# Substitutions in a minibinder against a universal stress protein

The target was a universal stress protein from Thermodesulfobacteriota, and the binder was a 90-residue miniprotein.

Target sequence: MNLISKILAPIDCSEASINALNYAIKIAKKHRAELTVLYVVSYLKGTGSQAFSKDKGPNLTIKKGAKNQLEESWKSLGENEIEADLVVEYGDPFTEIMRCAKSKKNDVIVMGSHGRTGLMHVVMGSVAEKVVRYSPIPVLVVKDESHDLFQKFDYEYDLHKQY

Starting design: MRRRRRRRRRRVFYLFFDLDGKSPVAFAIAHRYDDDDDDDRDRVIDFLYELVKDLFDIFGGNDDDLDDIRDLLAEAIPDNGDKLSLELER

Here is the predicted structure of the unmutated complex.
Amino acid sequence: MNLISKILAPIDCSEASINALNYAIKIAKKHRAELTVLYVVSYLKGTGSQAFSKDKGPNLTIKKGAKNQLEESWKSLGENEIEADLVVEYGDPFTEIMRCAKSKKNDVIVMGSHGRTGLMHVVMGSVAEKVVRYSPIPVLVVKDESHDLFQKFDYEYDLHKQY
Amino acid sequence: MRRRRRRRRRRVFYLFFDLDGKSPVAFAIAHRYDDDDDDDRDRVIDFLYELVKDLFDIFGGNDDDLDDIRDLLAEAIPDNGDKLSLELER
Repeated sequence: MNLISKILAPIDCSEASINALNYAIKIAKKHRAELTVLYVVSYLKGTGSQAFSKDKGPNLTIKKGAKNQLEESWKSLGENEIEADLVVEYGDPFTEIMRCAKSKKNDVIVMGSHGRTGLMHVVMGSVAEKVVRYSPIPVLVVKDESHDLFQKFDYEYDLHKQY
Repeated sequence: MRRRRRRRRRRVFYLFFDLDGKSPVAFAIAHRYDDDDDDDRDRVIDFLYELVKDLFDIFGGNDDDLDDIRDLLAEAIPDNGDKLSLELER
């Protein structure tokens, strides 16, 4: 039985998320795993008054644009050895990632530590933090730059404070 | 109802790979397991080992460390388990 067979790669089409997708692709190739690339378009995180607000959802132009953006991001990687399931969803990224993982029965999530608003002084973005905290399946978070913040002290972290 | 139940634990592992002696790639791997279930613990160790081995094979790393990786993972997930809840922020 292959332990890694159904990979979910959430992206927001940022450079950091595409870099993490590259790792997901290489893992998928090695295991001949199914790869789902999920682009979640967040209308709750924009300017608050976007044309596809929470009441009306995205119109056809927004849907075509998001699909094109996902397809262009995929094509730009030049991958021709595997096919990915390219999925676009609309809403809260954490919620849609968890829903997709459950629906497709993914066995691992591979994602970037930061998304489109990447704050370099923050160890992990809010979406990745929630996914790591609440995911019932393993989560591999990929960070492009070396930071000692991820290393050697995490096992002693805050045990006293948790109690 | 009063029967003792061990909660599934969340463990976050931070992996650091030295790719070709230059800028390394850092990974955080989160996994949940039941520390009273030896089969569940072994499955987590197997999964982490396969993932680390994949990263060695795909992205490079120091192959001399690979033979010890499974033992290192087993030390990080002991049978009677550390019951930590980790918050990932700096």

All structures here were computer models, and the effects on binding were predicted from them rather than measured.

The binder's second strand lay alongside a target strand, with Ala26, Ala28 and Ala30 making backbone hydrogen bonds to target Lys143, Val141 and Val139. Binder Phe27, Ile29, Phe47 and Leu51 covered a hydrophobic patch including target Leu3, Ile4, Tyr23, Leu140 and Val142. On the binder's first helix, Asp54 and Asp57 formed salt bridges with target Lys30.

## Design 1: F59V

F59V, in the first helix, ranked higher than the starting design. Phenylalanine had rested against target Tyr23, which valine only grazed. The binder shifted, bringing its Leu55 against target Leu140 and letting its Arg32 hydrogen-bond to the target Ser135 backbone, although its Arg10 lost a hydrogen bond. The smaller side chain may have allowed better seating. Val59 was carried forward.

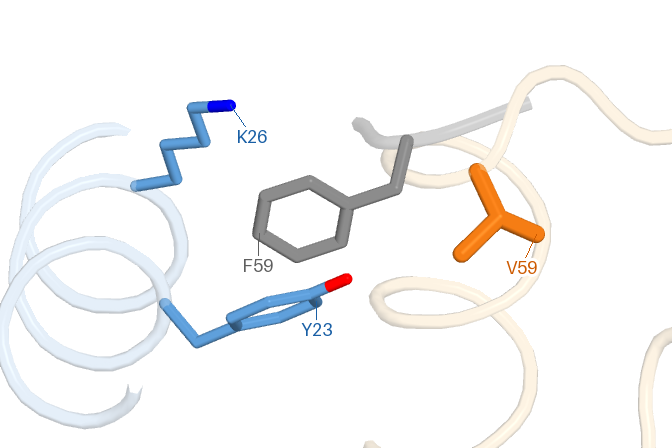
F59V near target Tyr23 and Lys26, with the old side chain gray, the new one orange and target residues blue. Each close-up shows one of several predicted models, with close polar atoms joined by dashes; the discussion ignores those that don't recur across predictions.

## Design 2: R9G and E50R

Together, R9G and E50R were expected to enhance affinity. Loop position 9 had no lasting target contact before or after, while helix position 50 went from brushing target Leu3, Ile4 and His31 to brushing only Leu3. As the pose moved, binder Tyr14, Val25 and Lys83 met target Val132, Tyr23 and Tyr157, while Arg10 and Ala30 lost packing. Neither substitution could be credited alone, and both were kept.

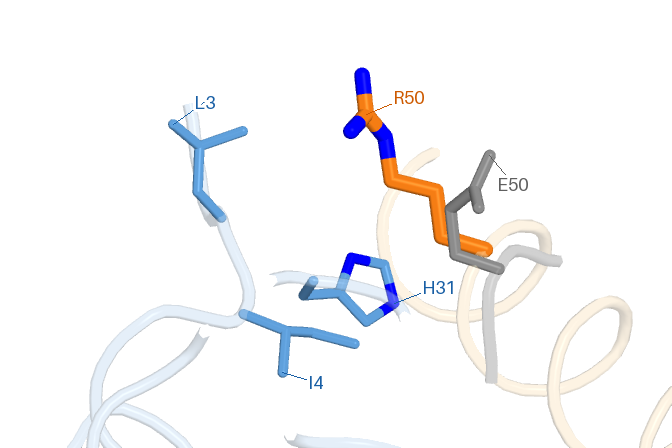
E50R with target Leu3, Ile4 and His31.

## Design 3: F27V and D57E

Combining F27V with D57E ranked far lower than the best design so far, and no reliable binding pose emerged. Binder Phe27 had spanned target Tyr23, Leu140 and Val142, and Asp57 had paired with target Lys30. Glutamate preserved the charge, so losing the large ring seemed the likelier cause, though this was not isolated.

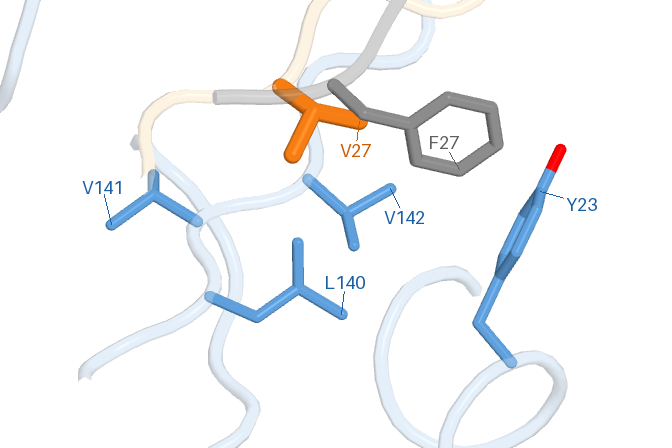
F27V with target Tyr23, Leu140, Val141 and Val142.

## Design 4: F17W and R32Y

F17W with R32Y was predicted to be very harmful. Binder Phe17 had only skimmed target Phe150, but Arg32 had hydrogen-bonded to the backbone of target Arg133 and Ser135. Neither replacement held a contact, and the strand pairing rearranged, losing the bond from binder Ala26 to target Lys143. Tyrosine probably could not replace arginine's flexible reach and multiple hydrogen-bond donors.

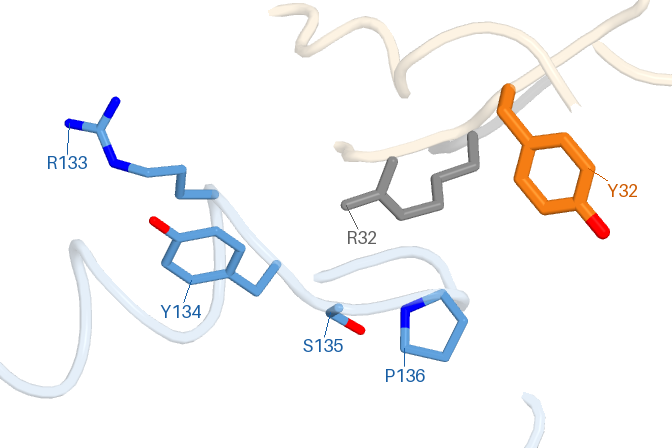
R32Y with target Arg133, Tyr134, Ser135 and Pro136.

## Design 5: R3W

The loop substitution R3W ranked lower. Neither side chain engaged the target consistently, so local contacts did not explain the result. In the shifted pose, binder Tyr14 and Val25 lost packing, while Ala30 regained target Val132.

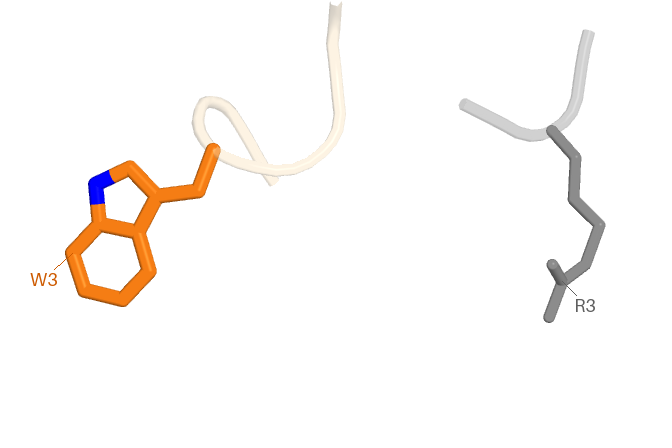
R3W, with the old binder overlaid on the new pose and no target residue close enough to draw.

## Design 6: F17L and K83W

F17L and K83W were predicted to be harmless, leaving the rank about level. Leucine gave up a faint contact with target Phe150, and loop position 83 traded target Tyr157 for Phe153. Exchanging one aromatic partner for another apparently added little, and the pair was not kept.

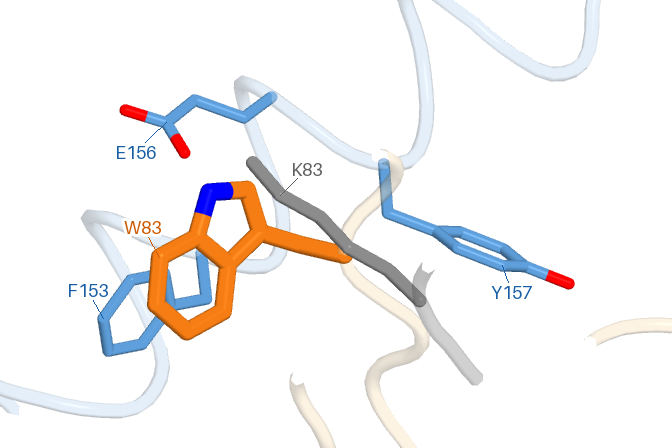
K83W with target Phe153, Glu156 and Tyr157.

## Design 7: R50K and L51F

Pairing R50K with L51F was expected to reduce affinity sharply, and the binder could not be placed reliably. Its Arg50 had scarcely reached target Leu3, whereas Leu51 had sat against target Leu140. Lysine kept the charge, so crowding by the rigid phenylalanine ring was the more plausible explanation.

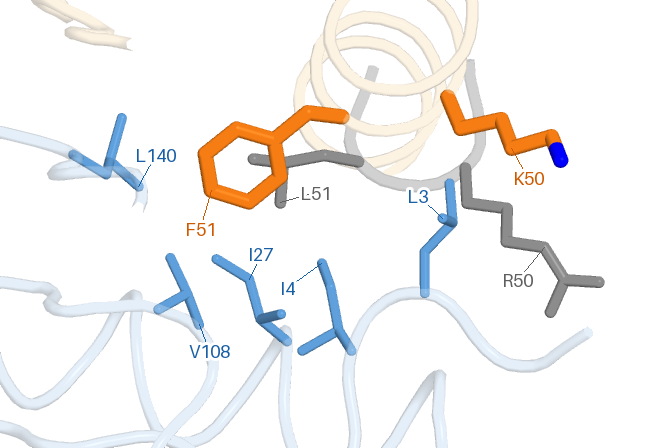
L51F and R50K with target Leu3, Ile4, Ile27, Val108 and Leu140.

## Design 8: F27N and L55F

With F27N and L55F, the design ranked far lower and its placement was uncertain. Binder Phe27 and Leu55 had both leaned on target Leu140. Asparagine, like valine earlier, offered much less hydrophobic surface than Phe27, though extra bulk at position 55 may also have interfered.

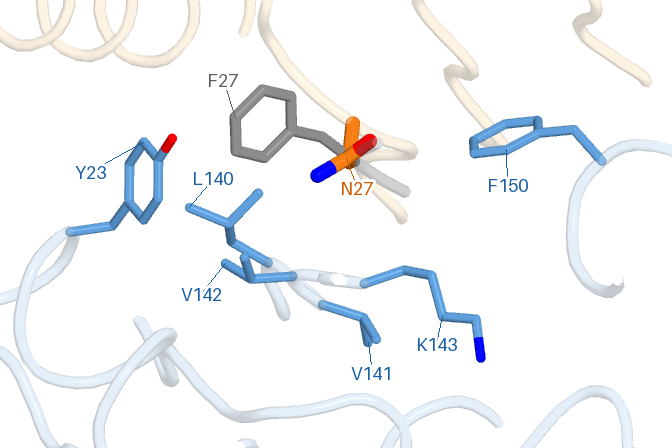
F27N overlaid on the earlier design's pose, with target Tyr23, Leu140, Val141, Val142, Lys143 and Phe150.

## Design 9: R43Y

R43Y, in the first helix, was predicted to be harmful. Arginine had lacked a stable partner, and tyrosine reached target Leu3. The pose also moved, separating binder Lys83 from target Tyr157 and bringing Ala30 against target Val132. These exchanges did not clearly explain the decline, but a new hydrophobic contact was evidently no guarantee of improvement.

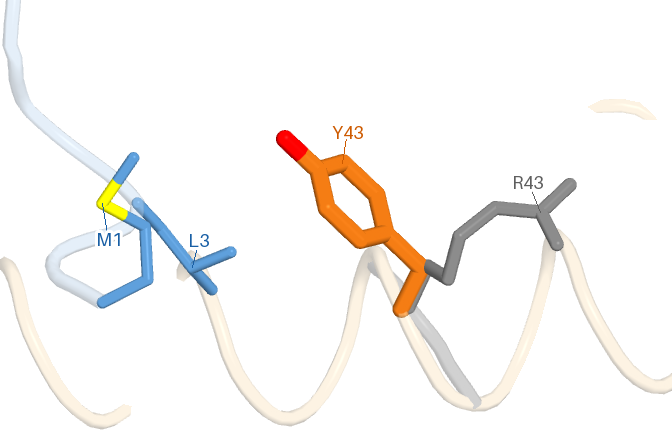
R43Y with target Met1 and Leu3.

## Design 10: H31F and D54S

H31F together with D54S ranked far higher. On the binder's second strand, Phe31 touched target Pro138 more lightly than histidine had. On the helix, Ser54 retained aspartate's contact with target Lys30 and hydrogen bond to target His31, so neither required a negative charge.

The binder resettled, and its Arg10 regained packing and a backbone hydrogen bond with target Arg133, despite their like charges. Binder Tyr14 and Lys83 lost contacts. Better overall seating may explain the gain, which could not be assigned to either substitution. Both were carried forward.

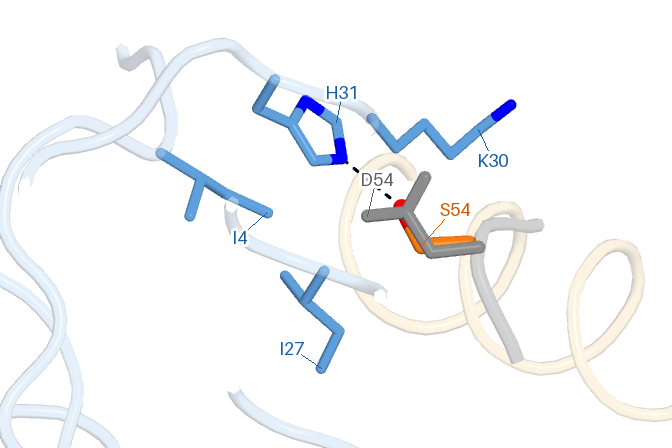
D54S with target Ile4, Ile27, Lys30 and His31.

## Design 11: R3W

On this new background, R3W was expected to reduce affinity. Position 3 again had no persistent partner, but binder Arg10 lost its hydrogen bond to the target Arg133 backbone as the pose shifted. Any effect was presumably indirect.

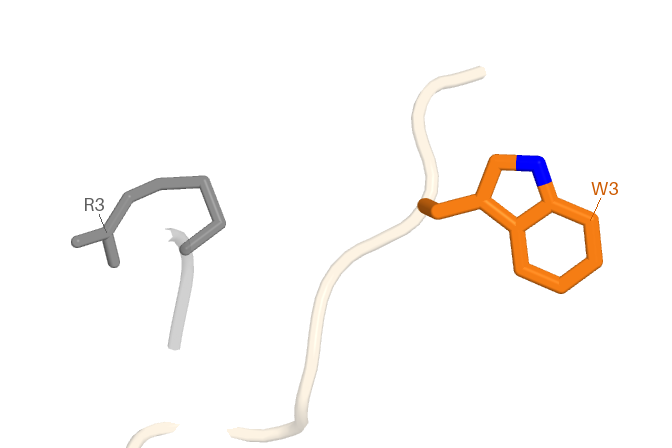
R3W, with the old binder superimposed on the new pose and no target residue within drawing range.

## Design 12: A28P and R43I

A28P and R43I ranked far lower, with no dependable pose. Binder Ala28 had been paired with the target Val141 backbone, and Arg43 had by now gained a hydrogen bond with target Asn2. Proline lacks a backbone NH and fits poorly within a sheet, so it probably disrupted the pairing, although isoleucine may have contributed.

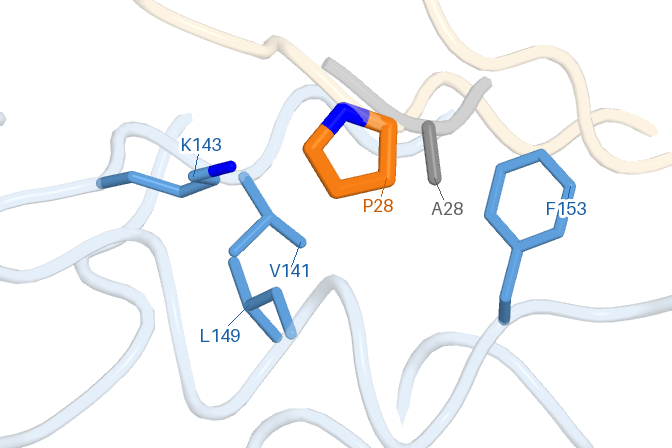
A28P with target Val141, Lys143, Leu149 and Phe153.

## Design 13: R43M and G81E

The rank was essentially unchanged by R43M and G81E. Methionine exchanged arginine's contacts with target Asn2 for packing against target Met1, while loop position 81 remained unengaged. Binder Phe31 settled onto target Pro138, and Phe16 left target Phe150. The Asn2 bond thus appeared dispensable, but neither substitution was kept.

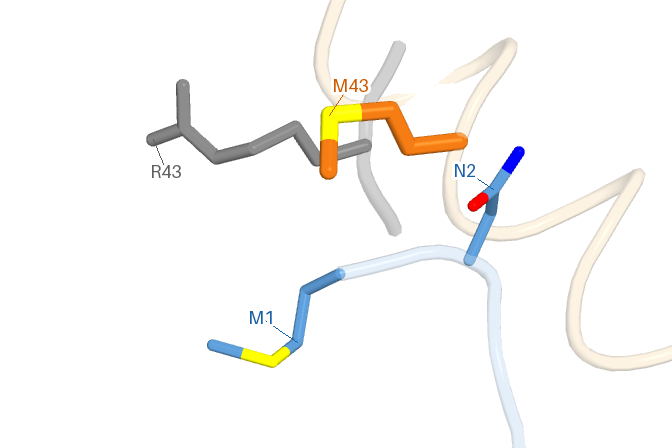
R43M with target Met1 and Asn2.

## Design 14: R3W and V59L

R3W combined with V59L ranked lower. Tryptophan just grazed target Leu159, and leucine preserved the contact that valine now made with target Tyr23. Binder Val25 lost its packing, and Arg43 its hydrogen bond. Since R3W alone had also lowered the rank, leucine could not be blamed.

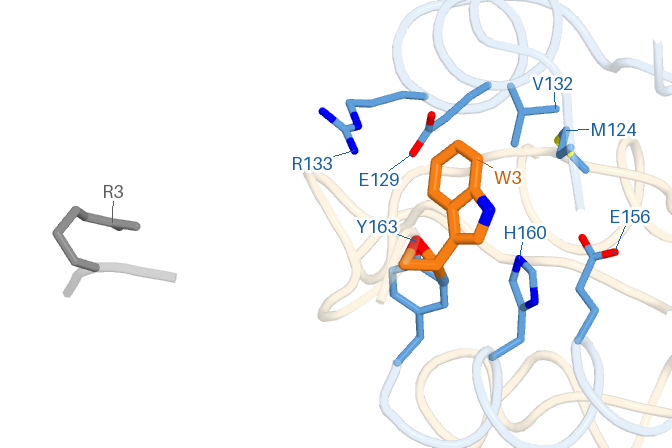
R3W, with the old binder overlaid on the new pose, and target Met124, Glu129, Val132, Arg133, Glu156, His160 and Tyr163.

## Design 15: A26G and L51G

A26G with L51G was predicted to be severely harmful, yielding no trustworthy pose. Binder Ala26 had paired with target Lys143 and contacted Phe150, while Leu51 had covered target Ile4 and Leu140. Glycine removed both side chains and probably loosened both strand and helix.

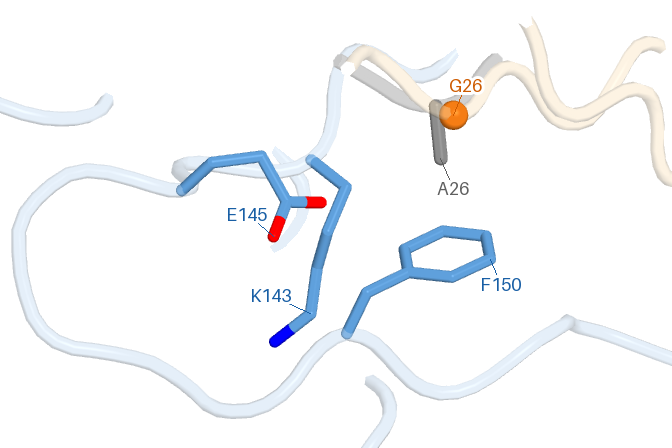
A26G overlaid on the earlier design's pose, with target Lys143, Glu145 and Phe150.

## The final design

Design 10 was the best overall, carrying R9G, H31F, E50R, D54S and F59V. It ranked far higher than the start, and its interface was predicted with confidence.

Final sequence: MRRRRRRRGRRVFYLFFDLDGKSPVAFAIAFRYDDDDDDDRDRVIDFLYRLVKSLFDIVGGNDDDLDDIRDLLAEAIPDNGDKLSLELER

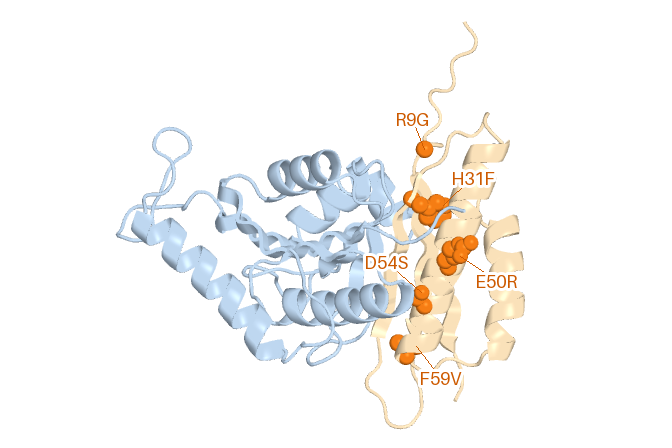
The final complex, with the target pale blue, the binder pale orange and side chains that differ from the start as orange spheres.

## What this target wants from a binder

The predictions favored an intact strand, with alanines at binder positions 26, 28 and 30 pairing with target Lys143, Val141 and Val139. Around target Leu140, they favored a large aromatic at binder position 27 and leucines at 51 and 55, supported by Ile29, Phe47 and Ile58, which were never varied.

At the margins, the preferred binder had Arg10 and Arg32 bonding to the target backbone, Asp57 facing target Lys30, and valine rather than phenylalanine at 59. Small, polar Ser54 was favored in combination with Phe31.

The predictions argued against Trp3 and Tyr43 in the binder. Less directly, because these came in pairs, they also disfavored proline or glycine in the pairing strand, a smaller residue at 27, tyrosine at 32, glycine at 51, and phenylalanine at 51 or 55.